The binder covers a mostly helical surface of a NadR/Ttd14 AAA domain-containing protein from Schleiferiaceae, where aromatic and aliphatic side chains lie among charged and polar ones. Everything said here about structures and outcomes is computed, not measured.

The target sequence: MKIAVVGPESTGKSVLCKKLALYYNGLWVPEFARYFLLTQSNSYTYADLEKIAVGQLFWERLYESCNKNTWLFYDTTLLTIKIWSEWKYGKTAKLIENNYCSPKYDLILLSDIDLPWTYDPQRENPHDRKELFDFHIETLKNCNYSFEIVSGFGQERLVNALKILENLKSPNIY

The starting design, a 67-residue minibinder: NLSEAEMGSEVIQLVDLIFTAKDRAEKGLPMTDAQKEVAQIIADGGLDNLTDENMAKKEAVFAKAMQ

Folding the sequences together gives this model.
Amino acid sequence: MKIAVVGPESTGKSVLCKKLALYYNGLWVPEFARYFLLTQSNSYTYADLEKIAVGQLFWERLYESCNKNTWLFYDTTLLTIKIWSEWKYGKTAKLIENNYCSPKYDLILLSDIDLPWTYDPQRENPHDRKELFDFHIETLKNCNYSFEIVSGFGQERLVNALKILENLKSPNIY
Amino acid sequence: NLSEAEMGSEVIQLVDLIFTAKDRAEKGLPMTDAQKEVAQIIADGGLDNLTDENMAKKEAVFAKAMQ
């Protein structure tokens, strides 16, 4: 199972991915951009987004090669990088534009904006989280992704995500 | 056995190789043998089609070029 978690900054995506990976005895695929940006003192340009996108694809494939029958929880995707490029620069490189609708994910979890905003020094998105959340929905629909919104605080968010994933794995009448 | 930090370093080096090779090929600059191999892969398929199948083929050549 390949599950991607997307959504605005400070919506708990990384925490959710890590907890889900522990529950399913699977792999959390961290955001490659964090490693790339550390090599550049958290500074980047529009052109760096193409490098990050290519790196993200190789990064994902490294985790995928570890066990083909393992649950994978992706903390980001090329769709995330597409949204990042559009939001910050108003444009997206051809490489990203041609590849951001990857069909490999079994489900997308969209993290709701119901959590308090938390500052992250690697996050430089000062925009209204609601506008960015709505842009995620629009972009997911443009790719014809199946997605589910995950809400709740603390453990409730994990419980709600687990309900969605158990239904996907084995849709039961009970 | 690779740590997450070691995997990060390897992917960064690979990205640097790919984009350096692309830039040098476009400018007609001298290239190492590794850069020439990567530039040929880019020329044959480009970076615009990074499907899982195309990436798997490219990864094998890129892994050799990184050695």
């Amino acid at each position: 199972m390949k599950i991607a978690v997307v959504g605005p900054e400070s919506t708990g995506k990384s925490v959710l991915c890590k907890k889900l990976a522990l529950y399913y005895n699977g792999l959390w695929v961290p955001e490659f951009a964090r490693y790339f940006l550390l090599t550049q003192s958290n500074s980047y340009t529009y052109a760096d987004l193409e490098k990050i996108a290519v790196g993200q694809l190789f990064w994902e494939r490294l985790y995928e090669s570890c066990n083909k029958n393992t649950w994978l929880f992706y903390d980001t995707t090329l769709l995330t990088i597409k949204i990042w490029s559009e939001w910050k620069y108003g444009k997206t490189a051809k490489l990203i534009e041609n590849n951001y609708c990857s069909p490999k994910y079994d489900l997308i979890l969209l993290s709701d904006i119901d959590l308090p905003w938390t500052y992250d020094p690697q996050r430089e998105n000062p925009h209204d989280r609601k506008e960015l959340f709505d842009f995620h929905i629009e972009t997911l629909k443009n790719c014809n992704y199946s997605f589910e919104i995950v809400s709740g605080f603390g453990q409730e968010r994990l419980v709600n995500a687990l309900k969605i994933l158990e239904n996907l794995k084995s849709p039961n009448i009970y | 056995n690779l740590s997450e930090a070691e995997m990060g370093s390897e992917v960064i080096q690979l990205v640097d190789l790919i984009f350096t090779a692309k830039d040098r090929a476009e400018k007609g600059l001298p290239m190492t043998d590794a850069q020439k191999e990567v530039a040929q892969i880019i020329a044959d398929g480009g970076l615009d089609n990074l499907t899982d199948e195309n990436m798997a083929k490219k990864e094998a050549v890129f892994a050799k070029a990184m050695q």

Edits are always to the binder. Each mutant is built from and compared with the working design, the best so far.

## Position 56

Q: Ala56, in helix 3, only grazes the target's Arg61. What does leucine in place of Ala56 do?

A: The mutant ranks about the same and is set aside. Leucine also just brushes Arg61, so the extra bulk seems to find little use.

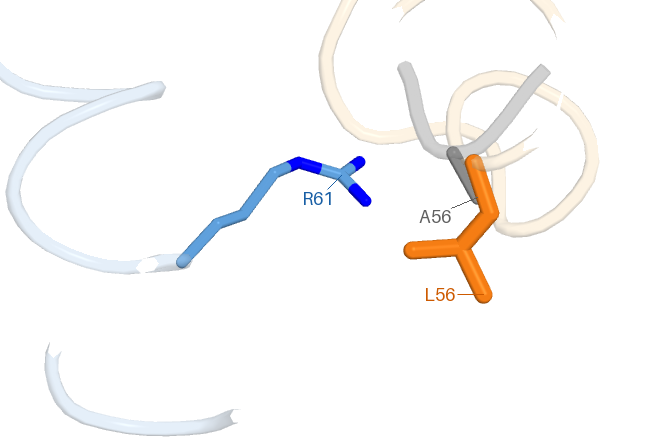
Leucine in place of Ala56 near target Arg61, with the old side chain gray, the new one orange and target residues blue. Dashes in these pictures mark polar contacts in a single prediction; the text counts only contacts that most of the models share.

## Positions 19 and 50

Q: Phe19, in helix 1, rests against target Glu50, Lys51 and Val54. The binder's loop residue Leu50 meets target Leu57 and Leu95, with a backbone hydrogen bond to Asn99. What about tyrosine in place of Phe19 and lysine in place of Leu50?

A: The pair is predicted to diminish binding. Tyrosine keeps its neighbors and adds a hydrogen bond to target Glu50, but lysine trades leucine's contacts for one to the target's Asn98 backbone. Lost hydrophobic packing may outweigh the gain.

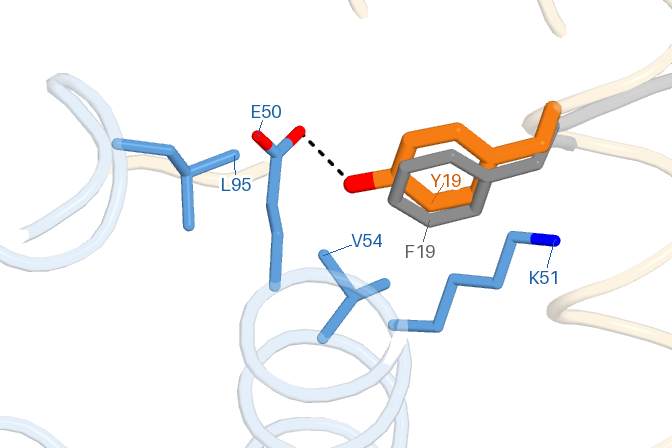
Tyrosine in place of Phe19, with target Glu50, Lys51 and Val54.

## Positions 48 and 62

Q: Asp48, in the loop, forms a salt bridge with target Lys94 and a backbone hydrogen bond to Asn99. Phe62, in helix 3, touches target Phe58. How do isoleucine in place of Asp48 and glutamate in place of Phe62 fare?

A: This mutant ranks lower. Isoleucine merely skims target Arg61 and Asn99, and glutamate finds no lasting partner. Either loss could be responsible.

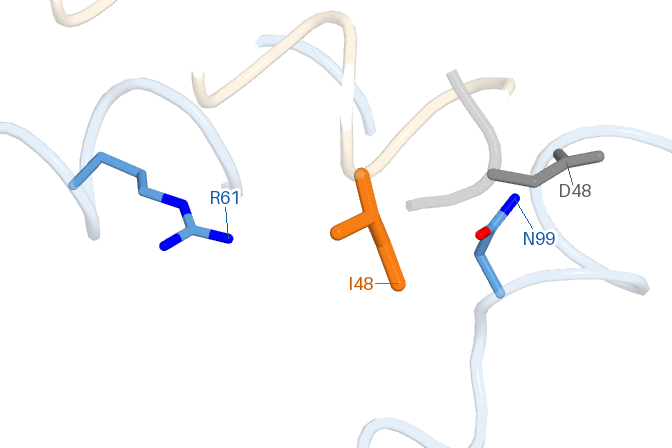
Isoleucine in place of Asp48 near target Arg61 and Asn99, with the old binder laid onto the new pose.

## Position 8

Q: Gly8, in helix 1, makes faint contact with target Phe32 and Trp59. What happens with alanine in place of Gly8?

A: The mutant is predicted to bind more tightly and becomes the working design. The new methyl group nestles against target Tyr35 and Trp59, probably filling a small gap. Alanine also tends to steady helices.

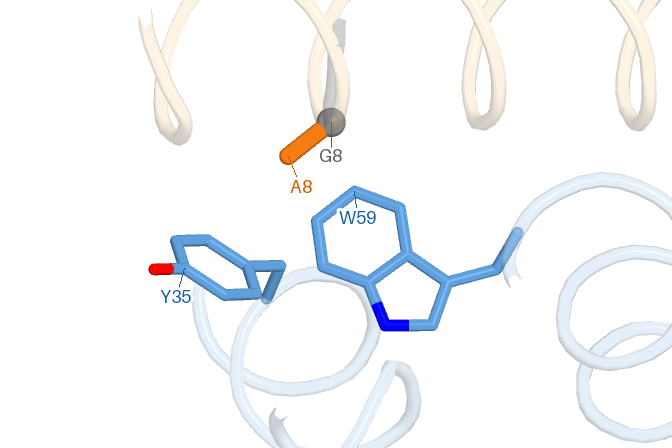
Alanine in place of Gly8, beside target Tyr35 and Trp59.

## Positions 15 and 19

Q: Val15, in helix 1, shares target Lys51 and Val54 with Phe19. What comes of alanine in place of Val15 and leucine in place of Phe19?

A: Predicted binding is much weaker. Alanine reaches only Val54, while leucine keeps phenylalanine's partners. Shrinking neighboring side chains may leave this patch thinly covered.

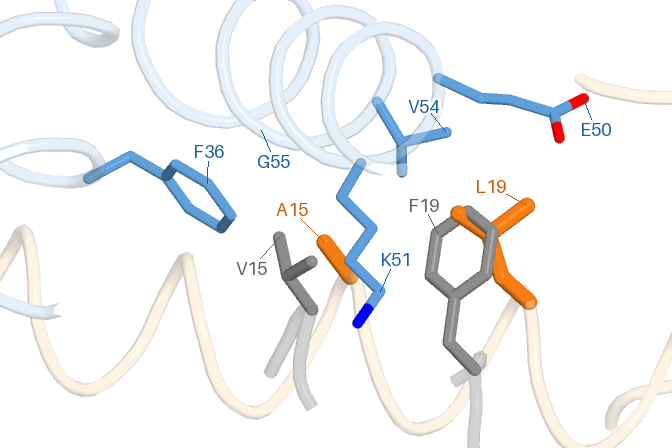
Alanine in place of Val15 and leucine in place of Phe19, facing target Glu50, Lys51 and Val54.

## Positions 8 and 11

Q: Ala8 touches target Tyr35 and Trp59, and Val11, also in helix 1, fits against target Phe32, Gly55 and Trp59. How about glycine in place of Ala8 and isoleucine in place of Val11?

A: The combination is computed to be unfavorable. Isoleucine adds target Phe58 to valine's contacts, but glycine hardly reaches the rings. Undoing the alanine edit could explain the drop by itself.

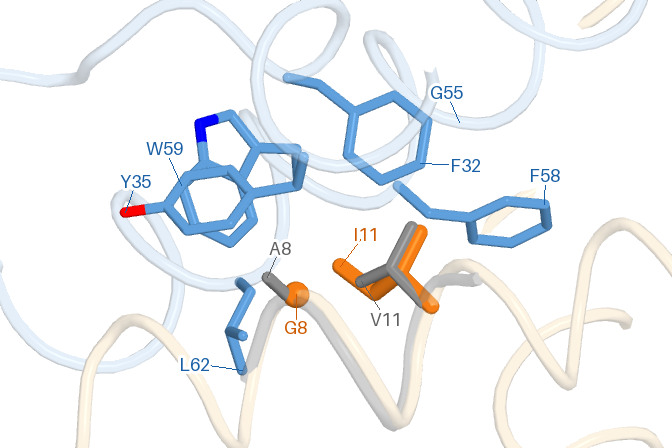
Glycine in place of Ala8 and isoleucine in place of Val11, among target Phe32, Tyr35, Phe58 and Trp59.

## Positions 11 and 47

Q: Val11 sits among target aromatic rings, and the loop's Leu47 leans on target Glu50 and Leu95. What follows from glutamine in place of Val11 and alanine in place of Leu47?

A: The mutant ranks far lower, and its position on the target cannot be reliably modelled. Burying a polar amide is plausibly costly, though trimming the leucine may also matter.

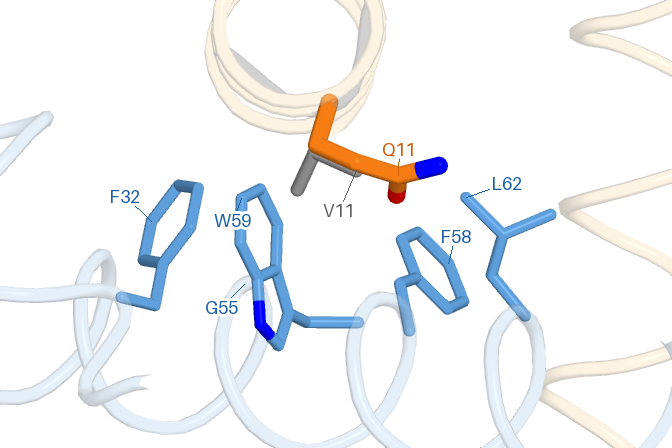
Glutamine in place of Val11, with target Phe32, Gly55 and Trp59.

## Position 18

Q: Ile18, in helix 1, lies against target Phe58. What does leucine in place of Ile18 do?

A: It is predicted to diminish binding. Leucine leaves Phe58 and only brushes target Val54. The two side chains are isomers, so where they branch seems to matter.

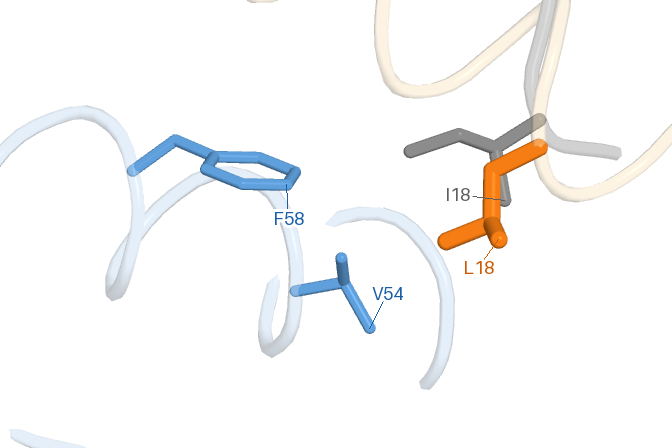
Leucine in place of Ile18, near target Val54 and Phe58.

## Positions 47 and 51

Q: In the loop, Leu47 touches target Glu50 and Leu95, and Thr51 touches target Leu57 and Asn99. How do glutamine in place of Leu47 and isoleucine in place of Thr51 fare?

A: The mutant is predicted to bind more weakly. Glutamine keeps only Leu95, while isoleucine meets target Leu57, Phe58 and Arg61. Contacts shift in helices 1 and 3 too, suggesting the binder settles differently.

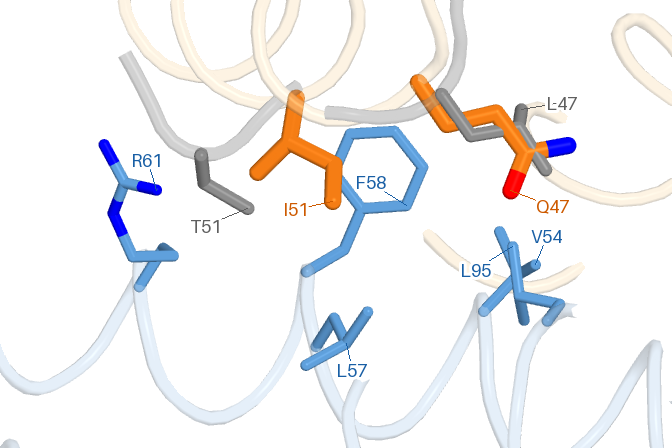
Glutamine in place of Leu47 and isoleucine in place of Thr51 near target Leu57, Phe58 and Leu95, with the old binder laid onto the new pose.

## Positions 11 and 52

Q: Val11 contacts target Phe32, Gly55 and Trp59, while Asp52, in helix 3, grazes target Arg61. What about tryptophan in place of Val11 and glutamate in place of Asp52?

A: Together they are computed to be strongly unfavorable. Glutamate makes a backbone hydrogen bond with Arg61. Tryptophan meets target Phe32, Phe58 and Trp59 but not Gly55, and the binder's Glu4 and Ile12 lose contacts. The large ring may prop helix 1 away.

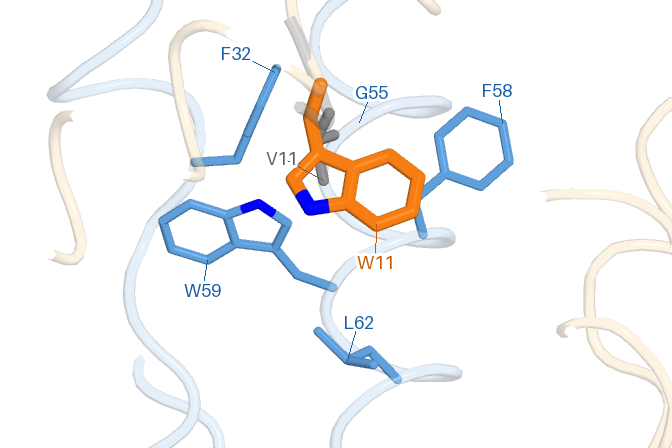
Tryptophan in place of Val11, among target Phe32, Gly55, Phe58 and Trp59.

## Position 48

Q: In the working design, Asp48 hydrogen-bonds to target Asn98 and Asn99. What happens with methionine in place of Asp48?

A: Predicted binding is essentially unchanged, and the aspartate stays. Methionine lies against target Leu57, Leu95 and Asn99, so hydrophobic packing apparently offsets the lost hydrogen bonds.

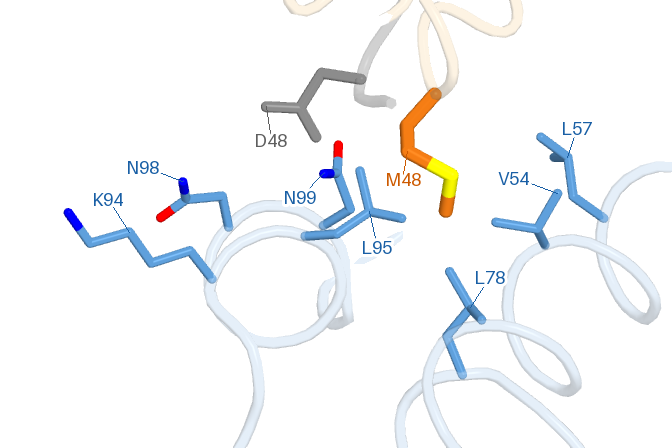
Methionine in place of Asp48, near target Leu57, Leu95, Asn98 and Asn99.

## Positions 4 and 8

Q: Glu4, in helix 1, hydrogen-bonds to target Tyr35 and Tyr63 and, like Ala8, touches Tyr35 and Trp59. What comes of valine in place of Glu4 and phenylalanine in place of Ala8?

A: The mutant ranks lower. Valine keeps the packing but loses both hydrogen bonds. Phenylalanine spreads onto target Phe32, Phe36 and Thr39, while the binder's Ile12 loses contacts there. Missing bonds or crowding could be the cause.

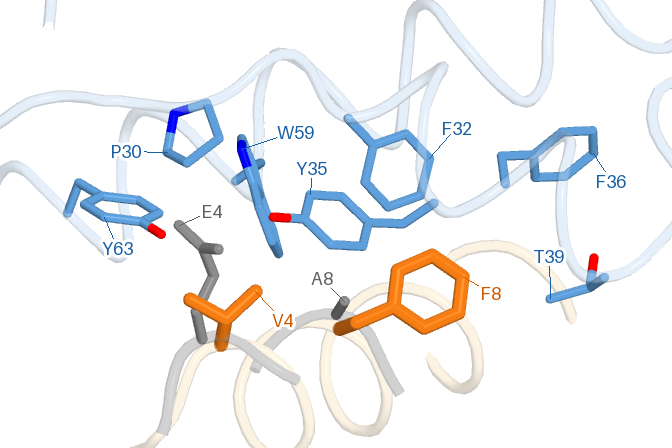
Valine in place of Glu4 and phenylalanine in place of Ala8, with target Phe32, Tyr35, Trp59 and Tyr63.

## Positions 4 and 19

Q: Glu4 bonds to two target tyrosines, and Phe19 covers target Glu50, Lys51 and Val54. How about valine in place of Glu4 and glutamate in place of Phe19?

A: The pair is predicted to diminish binding sharply. Valine again forfeits the hydrogen bonds, and glutamate touches only Lys51, bringing negative charge near target Glu50. Both ends of helix 1 probably suffer.

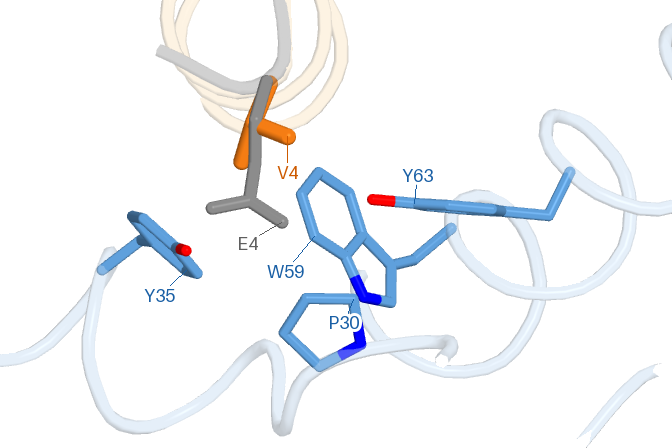
Valine in place of Glu4, beside target Tyr35, Trp59 and Tyr63.

## Position 19

Q: Phe19 spans target Glu50, Lys51 and Val54. What does leucine in place of Phe19 do alone?

A: This mutant is predicted to bind far more weakly. Leucine holds only Lys51, suggesting that it lacks the ring's reach. This edit could account for the earlier drop when it was paired with alanine at position 15.

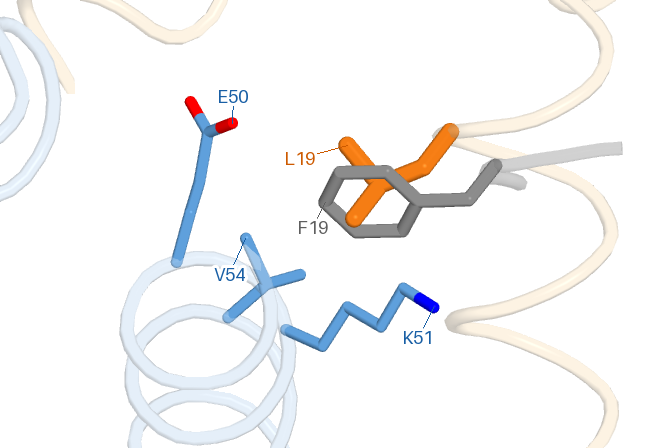
Leucine in place of Phe19, facing target Glu50, Lys51 and Val54.

## Position 19 again

Q: Against the same three target residues, how does methionine in place of Phe19 fare?

A: It is computed to be unfavorable, though less so than leucine. Methionine touches only target Glu50. A flexible chain seems a poor substitute for a broad, flat ring.

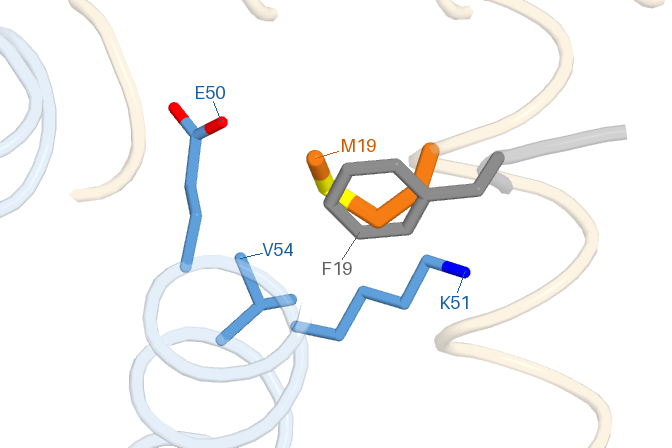
Methionine in place of Phe19, facing target Glu50, Lys51 and Val54.

## Positions 8 and 19

Q: Ala8 meets target Tyr35 and Trp59, and Phe19 meets target Glu50, Lys51 and Val54. What follows from glycine in place of Ala8 and asparagine in place of Phe19?

A: The mutant ranks far lower, with no trustworthy binding pose. Both edits remove nonpolar surface that earlier mutants suggest is useful.

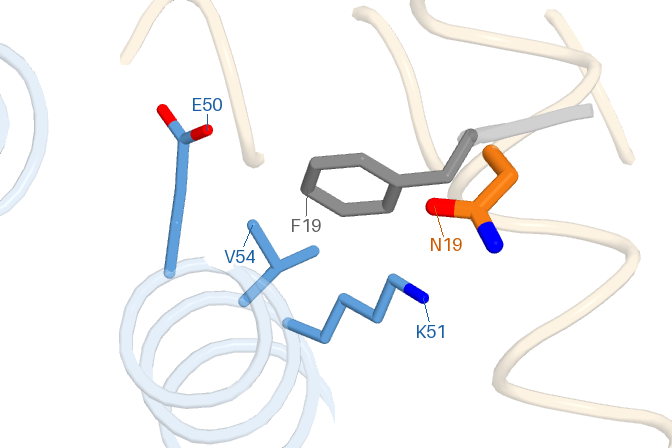
Asparagine in place of Phe19, with target Glu50, Lys51 and Val54.

## Positions 10 and 58

Q: Neither Glu10, in helix 1, nor Lys58, in helix 3, keeps a lasting contact with the target. What about alanine in place of Glu10 and tyrosine in place of Lys58?

A: The pair is predicted to boost binding greatly, and both edits enter the working design. Tyrosine settles against target Phe58, which the binder's Phe62 no longer touches. That ring pairing may explain the gain, but alanine, though still off the target, could help by stabilizing its helix.

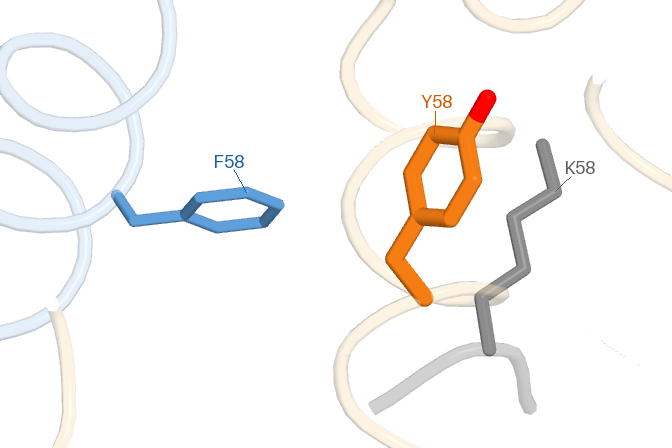
Tyrosine in place of Lys58, beside target Phe58.

## What the target wants

The best design overall carries Ala8, Ala10 and Tyr58. It ranks far higher than the start, and its interface is predicted with confidence.

The final sequence: NLSEAEMASAVIQLVDLIFTAKDRAEKGLPMTDAQKEVAQIIADGGLDNLTDENMAKYEAVFAKAMQ

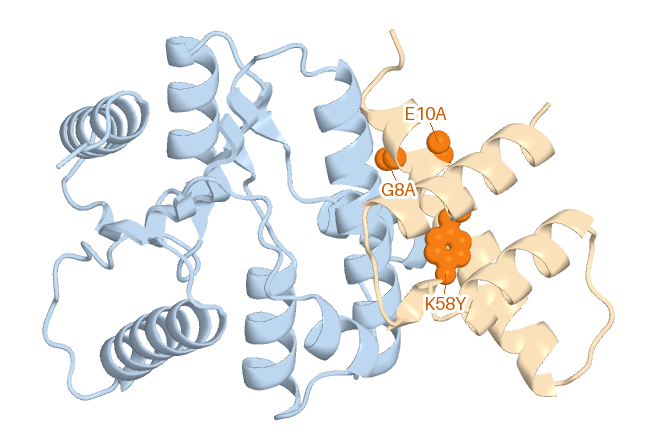
The final complex, target pale blue and binder pale orange, with side chains that differ from the start as orange spheres.

The predictions favor a closely fitted hydrophobic face on helix 1: alanine at position 8 against target Tyr35 and Trp59, compact valine at 11 over target Gly55, valine at 15, isoleucine at 18 and, most clearly, phenylalanine at 19. Target Phe58 is a hub, surrounded by the binder's Val11, Leu14, Ile18, Met55, Tyr58 and Glu59.

Around this core, the favored design keeps loop leucines 47 and 50 on target Leu95, Glu4 bonded to target Tyr35 and Tyr63, and Asp52 and Glu59 paired with target Arg61. Positions 48 and 56 each tolerate a larger hydrophobic residue without predicted gain.

The predictions argue against glycine at 8, leucine at 18 and losing the ring at 19. Bulk at 8 or 11 and polar residues at 11, 47 or 50 also look risky, though those edits were only tried in pairs.